# Shaping a minibinder for a Cryptosporidium Roadblock/LAMTOR2 protein

An exposed β-strand edge needs hydrogen-bond partners, while the nonpolar side chains between that strand and a neighbouring helix need shelter from water. This site on a Roadblock/LAMTOR2 domain-containing protein from Cryptosporidium poses both problems to a 74-residue minibinder. All structures and binding effects here are computed rather than measured, and may be mistaken.

Target sequence: MTIFKESLNSNDLNETLSRIKGKKGVVGIIILKSDNMTPLISTFDKKTSRSYTDCIKEIVKCANVFGVQGSNNVQLIRLHFKSQIVLIAPDKNFTFLAVQDTVI

Starting binder: QDVFIVHLRFRRGDDWVEMYIRFRNADGGPPEAEAFSSEPDRIDFRIIMRLLRLANRLIGDPEFDRLLDEAARQ

Here is the predicted structure of the unmutated complex.
């Protein structure tokens, strides 16, 4: 697990991450700071985390094209591929990514 | 047989707008899309295809790139 910021008060966050990571079929997760789309926590290595972060930024921007005027923020992007599910949940403060296997 | 599913949710005031797009193939043919939405006029399949291509950068499965190319020829 890669932690990009020490200053997170992480007790509740760590418990939540442990619970998600313990769920069957979870390949990995990333939590981003939404104001500049920089990673805070990732279960992927540093190079993969940076690449995925760039990709998440483009995905959220692309999905927001469907937003209505005055309410352009996508809340949930769930993409099912045959073998995996990509889940992205943007929020005001944090953006969550999860990748899950669909066959387990 | 489902090949891809795209589910988007947007906030609108105290409510939300959802879009579901299923890509299915029946038998070796190209995937065909079926859309369900509270606002179906907003669906743009070119943008849906771009979302899927971007997400496949996370997955990295070249079979899905091929299936996306087949779906785009629709």
């Amino acid at each position: 697990m890669t932690i990009f910021k020490e200053s997170l008060n992480s007790n509740d966050l760590n418990e939540t991450l442990s619970r998600i990571k313990g769920k069957k079929g979870v390949v990995g997760i990333i939590i981003l700071k939404s104001d500049n789309m920089t990673p805070l926590i990732s279960t992927f290595d540093k190079k993969t985390s940076r690449s995925y972060t760039d990709c998440i930024k483009e995905i959220v921007k692309c999905a927001n094209v469907f937003g209505v005027q005055g309410s352009n923020n996508v809340q949930l992007i769930r993409l099912h591929f045959k073998s995996q599910i990509v889940l992205i949940a943007p929020d005001k403060n944090f953006t969550f990514l999860a990748v899950q296997d669909t066959v387990i | 047989q489902d090949v891809f599913i795209v589910h988007l949710r947007f906030r609108r005031g105290d409510d939300w707008v959802e879009m579901y797009i299923r890509f299915r193939n029946a038998d070796g043919g190209p995937p065909e899309a079926e859309a369900f939405s509270s606002e179906p006029d907003r669906i743009d399949f070119r943008i849906i295809m771009r979302l899927l291509r971007l997400a496949n950068r996370l997955i990295g499965d070249p079979e899905f790139d091929r299936l996306l190319d087949e779906a785009a020829r629709q």

The binder's first strand pairs with the target's edge from Q75 to H80, and its first helix lies along the target helix from Y52 to F66. Each mutant is made from the template, the best design so far, and all substitutions are in the binder.

## 1. I47→A, L54→F, L58→G

With I47→A, L54→F and L58→G present, the predicted hold loosens greatly, and no reliable complex emerges. In the template, I47 touches target V65 and F66, L54 meets target E58 and I59, and L58 covers target Y52, C55 and V86. Glycine removes that cover and may destabilize the helix, although its effect is not isolated.

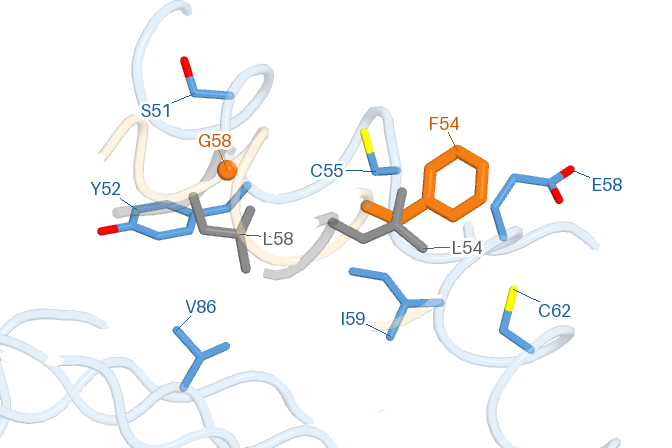
L54→F and L58→G near target Y52, C55 and I59, with old side chains gray, new ones orange and target residues blue. Throughout, dashed lines are the polar contacts of just the one model drawn; the description keeps to bonds found in a majority of the models.

## 2. I5→T, R12→V, I59→P

For I5→T, R12→V and I59→P, the predicted binding verdict is much worse. Binder positions 5 and 12 keep their partners, target H80 and V68. Proline at 59 trades side-chain contact with target F81, Q84 and V86 for S51 and Y52, and binder L51 loses target I59 and A63. Proline may unsettle the end of the helix.

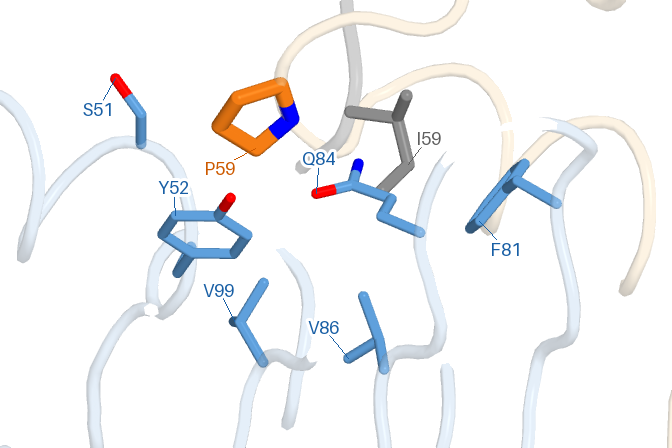
I59→P among target Y52, F81, Q84 and V86.

## 3. L54→P, D61→K, F64→P

Set against the template, the L54→P, D61→K, F64→P mutant is predicted to bind far less well. It docks differently: position 54 leaves target E58 and I59 for L13, and position 64 loses target F81 and K82. Proline lacks the backbone NH that a helix uses for hydrogen bonding, so both binder helices probably suffer.

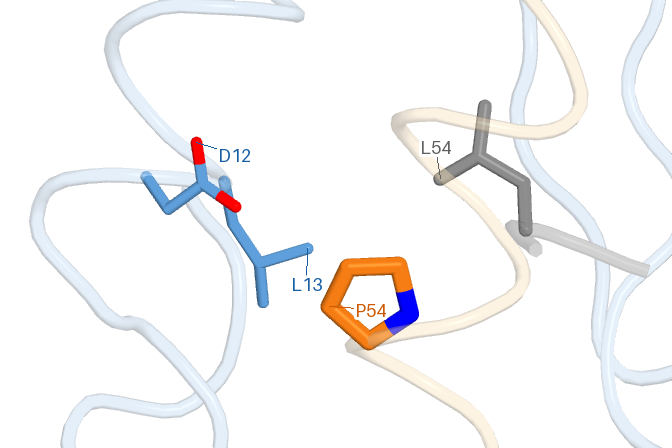
L54→P near target D12 and L13, with the old binder laid onto the new pose.

## 4. L8→F, F10→L, E39→Y, L52→A

Combining L8→F, F10→L, E39→Y and L52→A gives a large loss of predicted affinity, with no dependable placement. The template's L8 rests against target F66 and I77, its F10 against target A63, F66, G67 and V74, and its L52 against target F81. Swapping leucine and phenylalanine may crowd one hollow while underfilling the next.

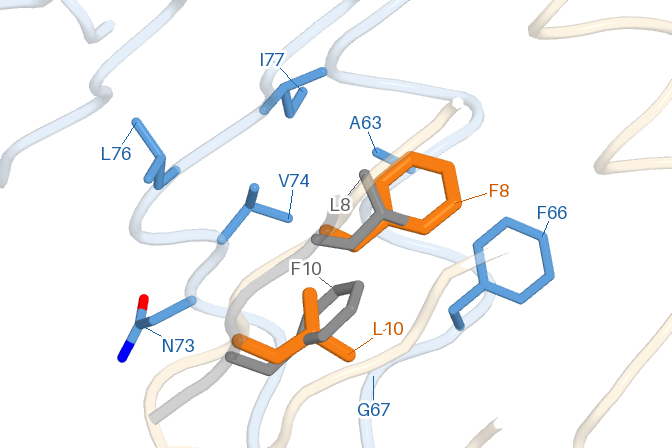
F10→L and L8→F beside target A63, F66, V74 and I77.

## 5. R11→P, M19→I, I48→V, L58→F

The change is R11→P, M19→I, I48→V and L58→F; the predicted effect is a tighter hold. F58 retains leucine's contacts, including the backbone hydrogen bond to target Y52, and also reaches target I56, I59, L79, I88 and L97. Binder I19 and V48 stay on target F66, while P11 gives up a hydrogen bond to target S71.

Fuller burial in the nonpolar pocket may help, but no substitution can take the credit alone. All four pass into the new template.

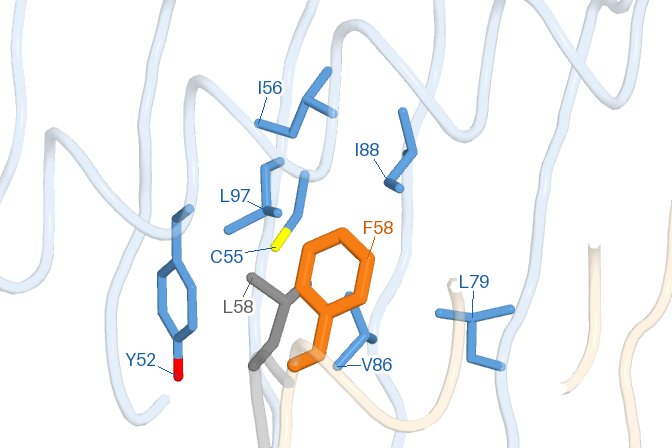
L58→F among target Y52, I56, L79, I88 and L97.

## 6. L8→V, D44→Y, I47→A

Once L8→V, D44→Y and I47→A are present, the hold is expected to loosen sharply, and the binder cannot be placed reliably. In the template, L8 contacts target A63, F66 and I77, with I47 also on F66 and D44 only grazing it. Shortening L8 and I47 plausibly leaves this nonpolar patch poorly covered.

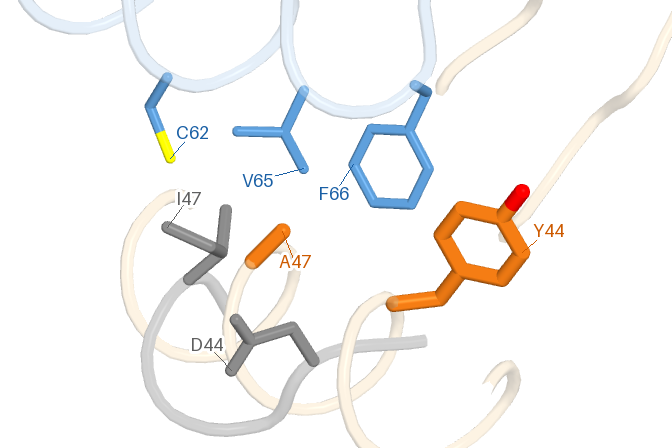
I47→A and D44→Y near target C62, V65 and F66.

## 7. F10→L, L54→M, I59→R

The computed verdict on F10→L, L54→M and I59→R is much weaker binding. L10 touches target F66 and V74 but misses A63, G67 and N73, which the ring reaches. M54 keeps target I59 but loses E58 and C62, and R59 puts a charge beside target F81. Thinner nonpolar packing is a likely cause.

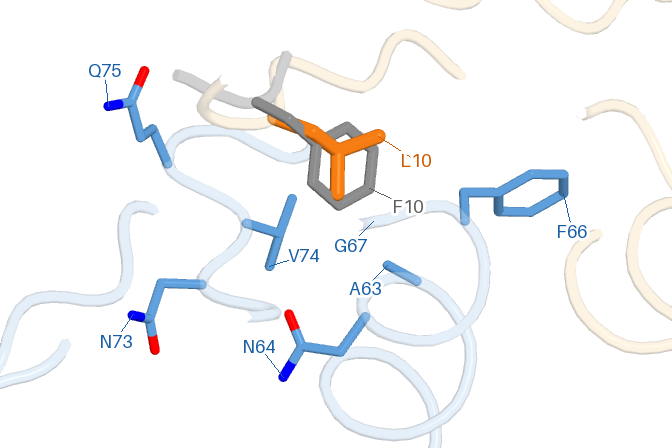
F10→L beside target A63, F66, G67 and V74.

## 8. F10→N, A55→G, R57→I, F58→W

Compared with the template, the F10→N, A55→G, R57→I, F58→W mutant has far inferior predicted binding and no convincing pose. Asparagine offers a polar amide where F10 meets target A63 and V74, and glycine removes the methyl facing target L79 and F81. Tryptophan may also be too bulky for the pocket at target Y52.

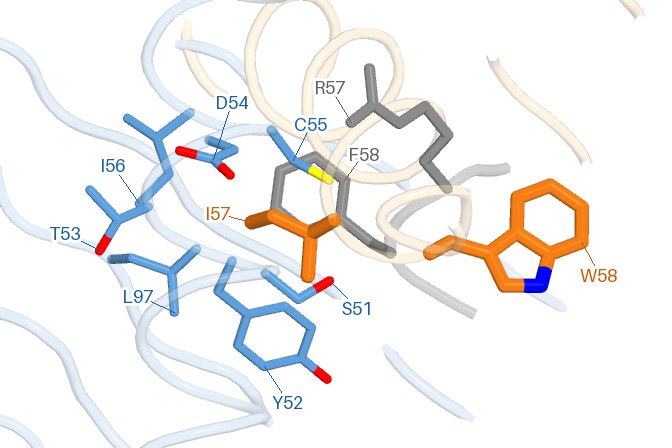
F58→W and R57→I near target Y52, C55 and I56, with the mutant laid onto the template's pose.

## 9. F4→Y, L8→H, D44→T

Together, F4→Y, L8→H and D44→T bring a large loss of predicted affinity. Positions 4 and 8 lose their nonpolar partners, including target F81 and I77. The binder shifts: its I5 and H7 no longer pair with target H80 and R78, and its E18 bonds to H80 instead. Burying polar histidine may cost too much to preserve the original pairing.

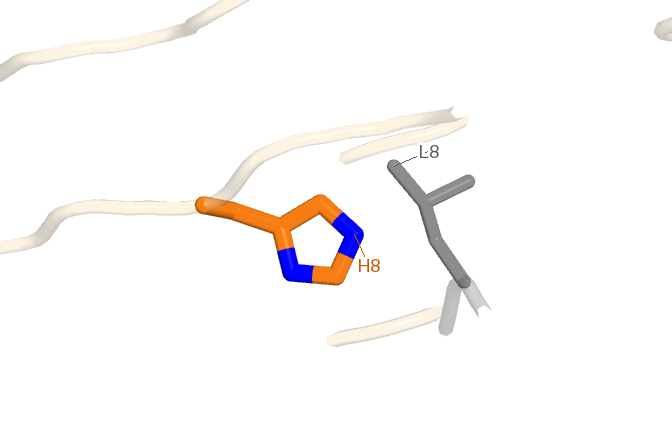
L8→H with the old binder laid onto the new pose, and no target residue near enough to draw.

## 10. W16→F, R50→K, L51→Q

Here the change is W16→F, R50→K and L51→Q, and the modelled hold is much looser. F16 only brushes target Q75, while K50 stays on target C62. Q51 gains a hydrogen bond to the backbone of target I59 but loses leucine's contact with target F66. The bond may not repay the cost of taking an amide out of water.

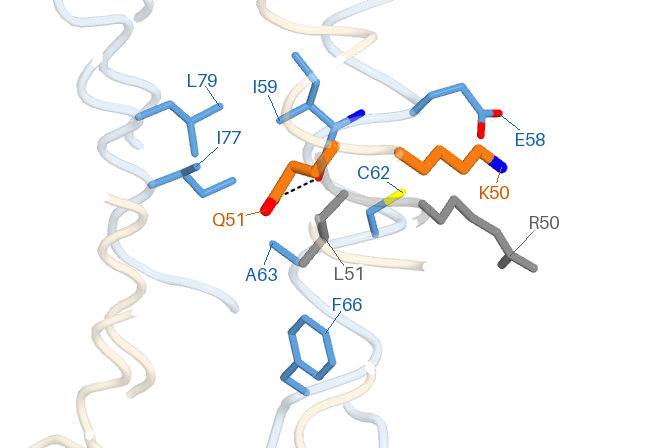
L51→Q and R50→K beside target I59, C62, A63 and F66.

## 11. V6→I, R12→N, V48→F

Provided V6→I, R12→N and V48→F are present, the predicted hold slackens greatly. Position 6 still meets target L79, and position 12 has no lasting partner before or after. F48, though larger than valine, scarcely reaches target F66. The ring may fit poorly, but these modest contact changes do not explain so large a loss.

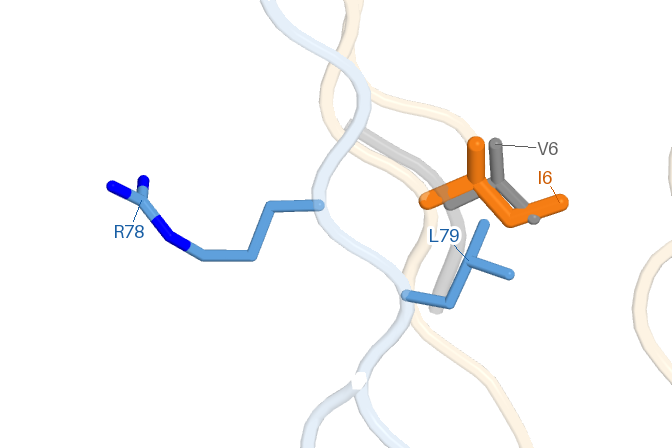
V6→I next to target R78 and L79.

## 12. D44→I, L51→Y, F58→Y

For D44→I, L51→Y and F58→Y, the verdict is greatly worsened predicted binding, without a trustworthy complex. The template's L51 fits against target C62 and F66, where tyrosine may be too large. At binder position 58, tyrosine would add a hydroxyl to a pocket lined by target I56, L79 and L97, whose side chains cannot hydrogen-bond.

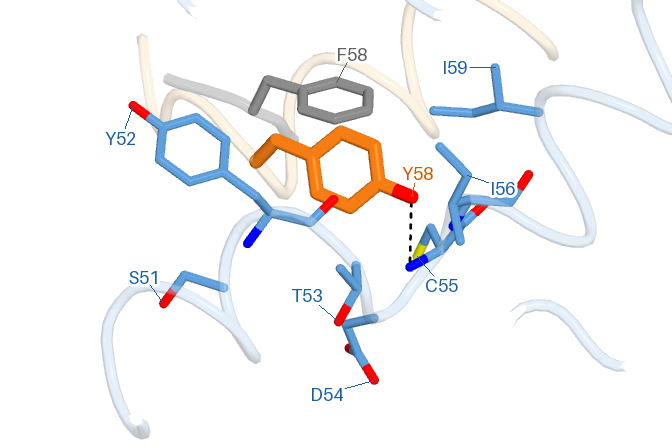
F58→Y near target Y52, C55, I56 and I59.

## 13. F4→L, F10→S, D44→L, R57→Y

Weighed against the template, the F4→L, F10→S, D44→L, R57→Y mutant is far inferior in computed binding, and its placement is uncertain. The template's F4 and F10 hold opposite ends of the paired strand against target F81 and V74, while its R57 touches target C55. Removing both rings probably deprives the strand of side-chain support.

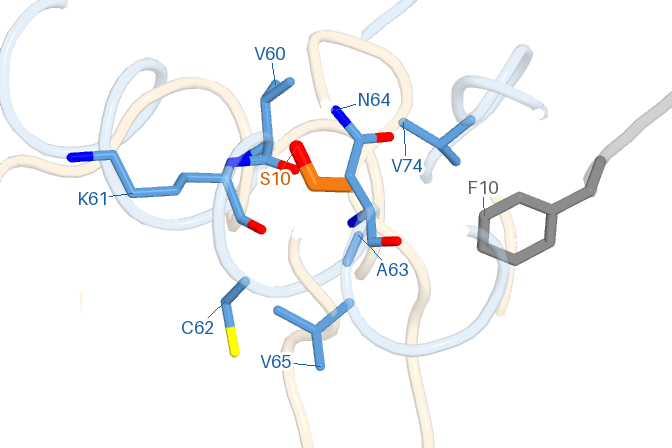
F10→S near target A63, N64 and V74, with the mutant laid onto the template's pose.

## 14. V6→I, I47→D, F58→L

Combining V6→I, I47→D and F58→L gives a gain in predicted affinity. I6 brings an extra carbon to target L79, while nearby binder V3 gains target F81 and binder F4 gains target L79 and H80. D47 still touches target F66, and its negative charge may suit the start of the binder helix. The restored L58 keeps target Y52, C55, I59 and V86 but loses the deeper contacts and the backbone hydrogen bond.

A better-seated strand may outweigh the shallower pocket contact. However, V6→I also occurs in mutant 11, so it is no guarantee by itself. This mutant becomes the template.

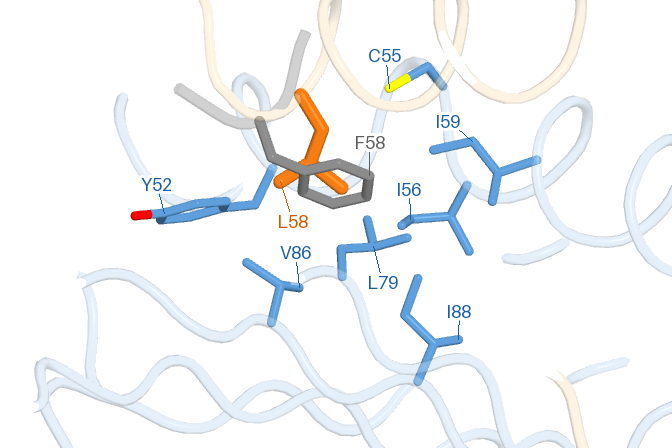
F58→L among target Y52, C55, I59 and V86.

## 15. V3→W, L8→D, W16→N

The change is V3→W, L8→D and W16→N; the expected hold is far looser, with no reliable docking. The template's V3 touches target F81, its W16 meets target Q75, and its L8 lies among target A63, F66 and I77. Burying aspartate's unpaired charge in that last, nonpolar setting is a likely penalty.

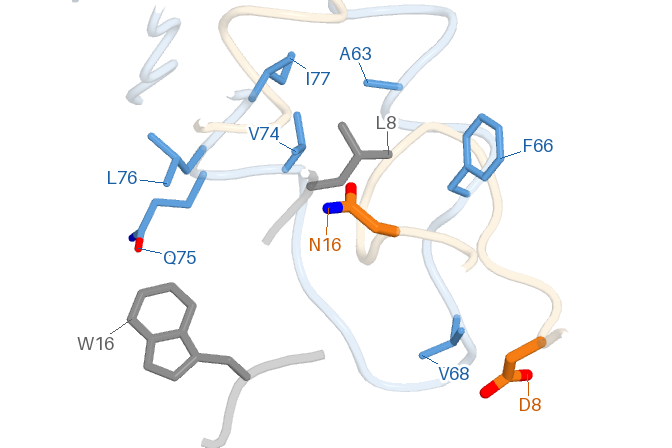
L8→D and W16→N near target F66, Q75 and I77, with the mutant laid onto the template's pose.

## 16. I5→T, H7→Y, F10→Y, D61→N

With I5→T, H7→Y, F10→Y and D61→N present, the predicted hold loosens. Strand pairing survives at positions 5 and 7, and Y10 keeps target F66 and V74 while hydrogen-bonding to the backbone of target A63. N61, however, loses target F81 and the salt bridge to target K82, and binder V3 and F4 shed contacts nearby. These losses may outweigh the new bond.

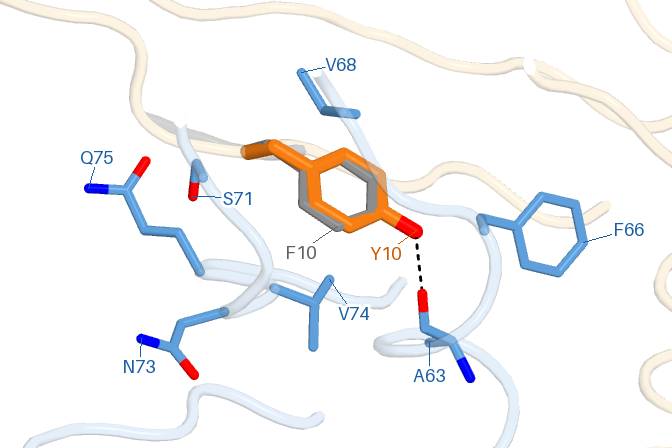
F10→Y beside target A63, F66 and V74.

## 17. F10→M, I21→M, L54→M, A55→V

The predicted verdict on F10→M, I21→M, L54→M and A55→V is much poorer binding. The binder docks differently, with M10 disengaged, M54 on target D12, L13 and T16, and V55 on target F94. Flexible methionines may define the original fit less well, and valine may crowd the spot where alanine meets target L79.

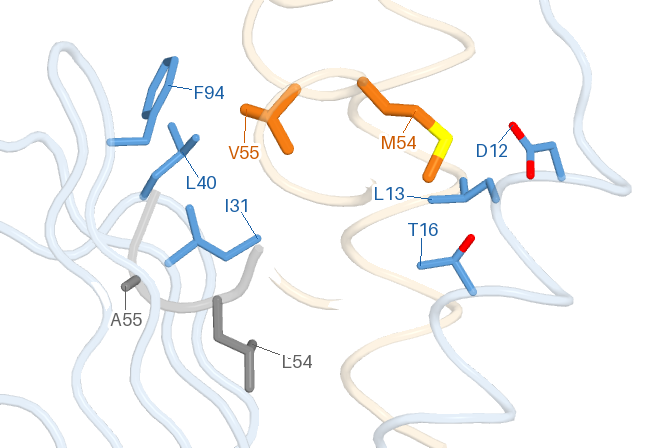
L54→M and A55→V near target D12, L13, T16 and F94, with the old binder laid onto the new pose.

## 18. R9→I, I21→M, I43→A

Set against the template, the R9→I, I21→M, I43→A mutant is predicted to bind far more weakly. I9 preserves the backbone bonds to target Q75 and L76, and M21 stays on target F66. A43 hardly reaches that ring, and binder V17 and D41 lose target V68, suggesting that the cover over this end of the site loosens.

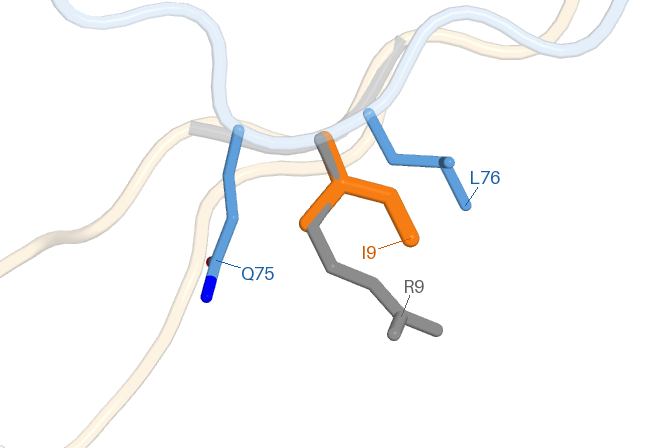
R9→I opposite target Q75 and L76.

## 19. F4→M, I43→W, L51→D

Together, F4→M, I43→W and L51→D bring a large loss of predicted affinity and leave the pose unresolved. Methionine replaces the ring lying on target L79, H80 and F81. Tryptophan may crowd target F66, and aspartate would force a charge against target C62 and F66, where leucine offers a nonpolar surface.

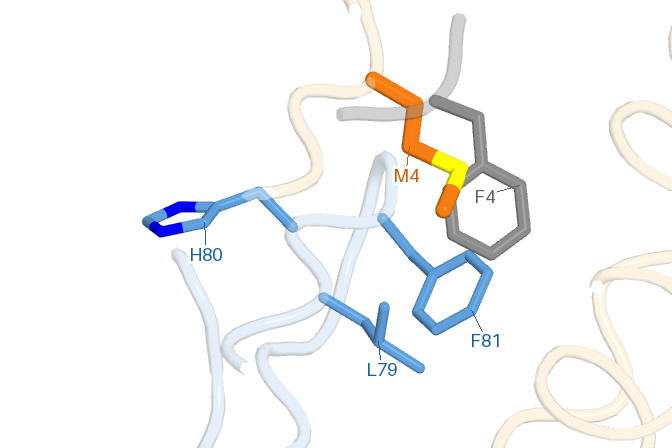
F4→M beside target L79, H80 and F81.

## What this target wants from a binder

Mutant 14 is the best design overall, with predicted binding far better than the starting binder's. It carries V6→I, R11→P, M19→I, I47→D and I48→V, with position 58 back at leucine.

Final binder: QDVFIIHLRFPRGDDWVEIYIRFRNADGGPPEAEAFSSEPDRIDFRDVMRLLRLANRLIGDPEFDRLLDEAARQ

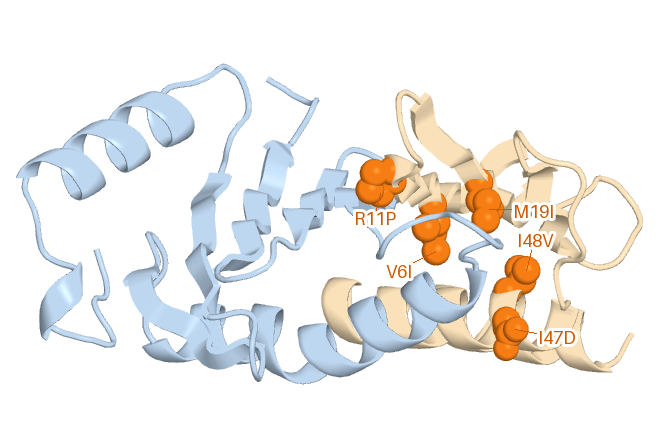
The final complex, with the target pale blue, the binder pale orange and side chains that differ from the start as orange spheres.

The predictions favor a binder strand whose backbone, at positions 5, 7 and 9, pairs with target H80, R78, L76 and Q75. Nonpolar side chains support that pairing: phenylalanine at binder positions 4 and 10, a branched aliphatic residue at 6 and leucine at 8.

On the binder helix they favor leucine at 51 and 54, a small alanine at 55, leucine or phenylalanine at 58 and isoleucine at 59. Binder I19, I21, I43 and V48 enclose target F66, and binder D61 offers a charge to target K82. Aspartate is also accommodated at binder position 47.

Because every mutant combines substitutions, these single-position preferences remain inferences. The predictions consistently disfavor designs with polar residues at 8 or 51, no aromatic ring at 10, proline or glycine in the contacting helix, or bulky rings at 43, 48 or 51.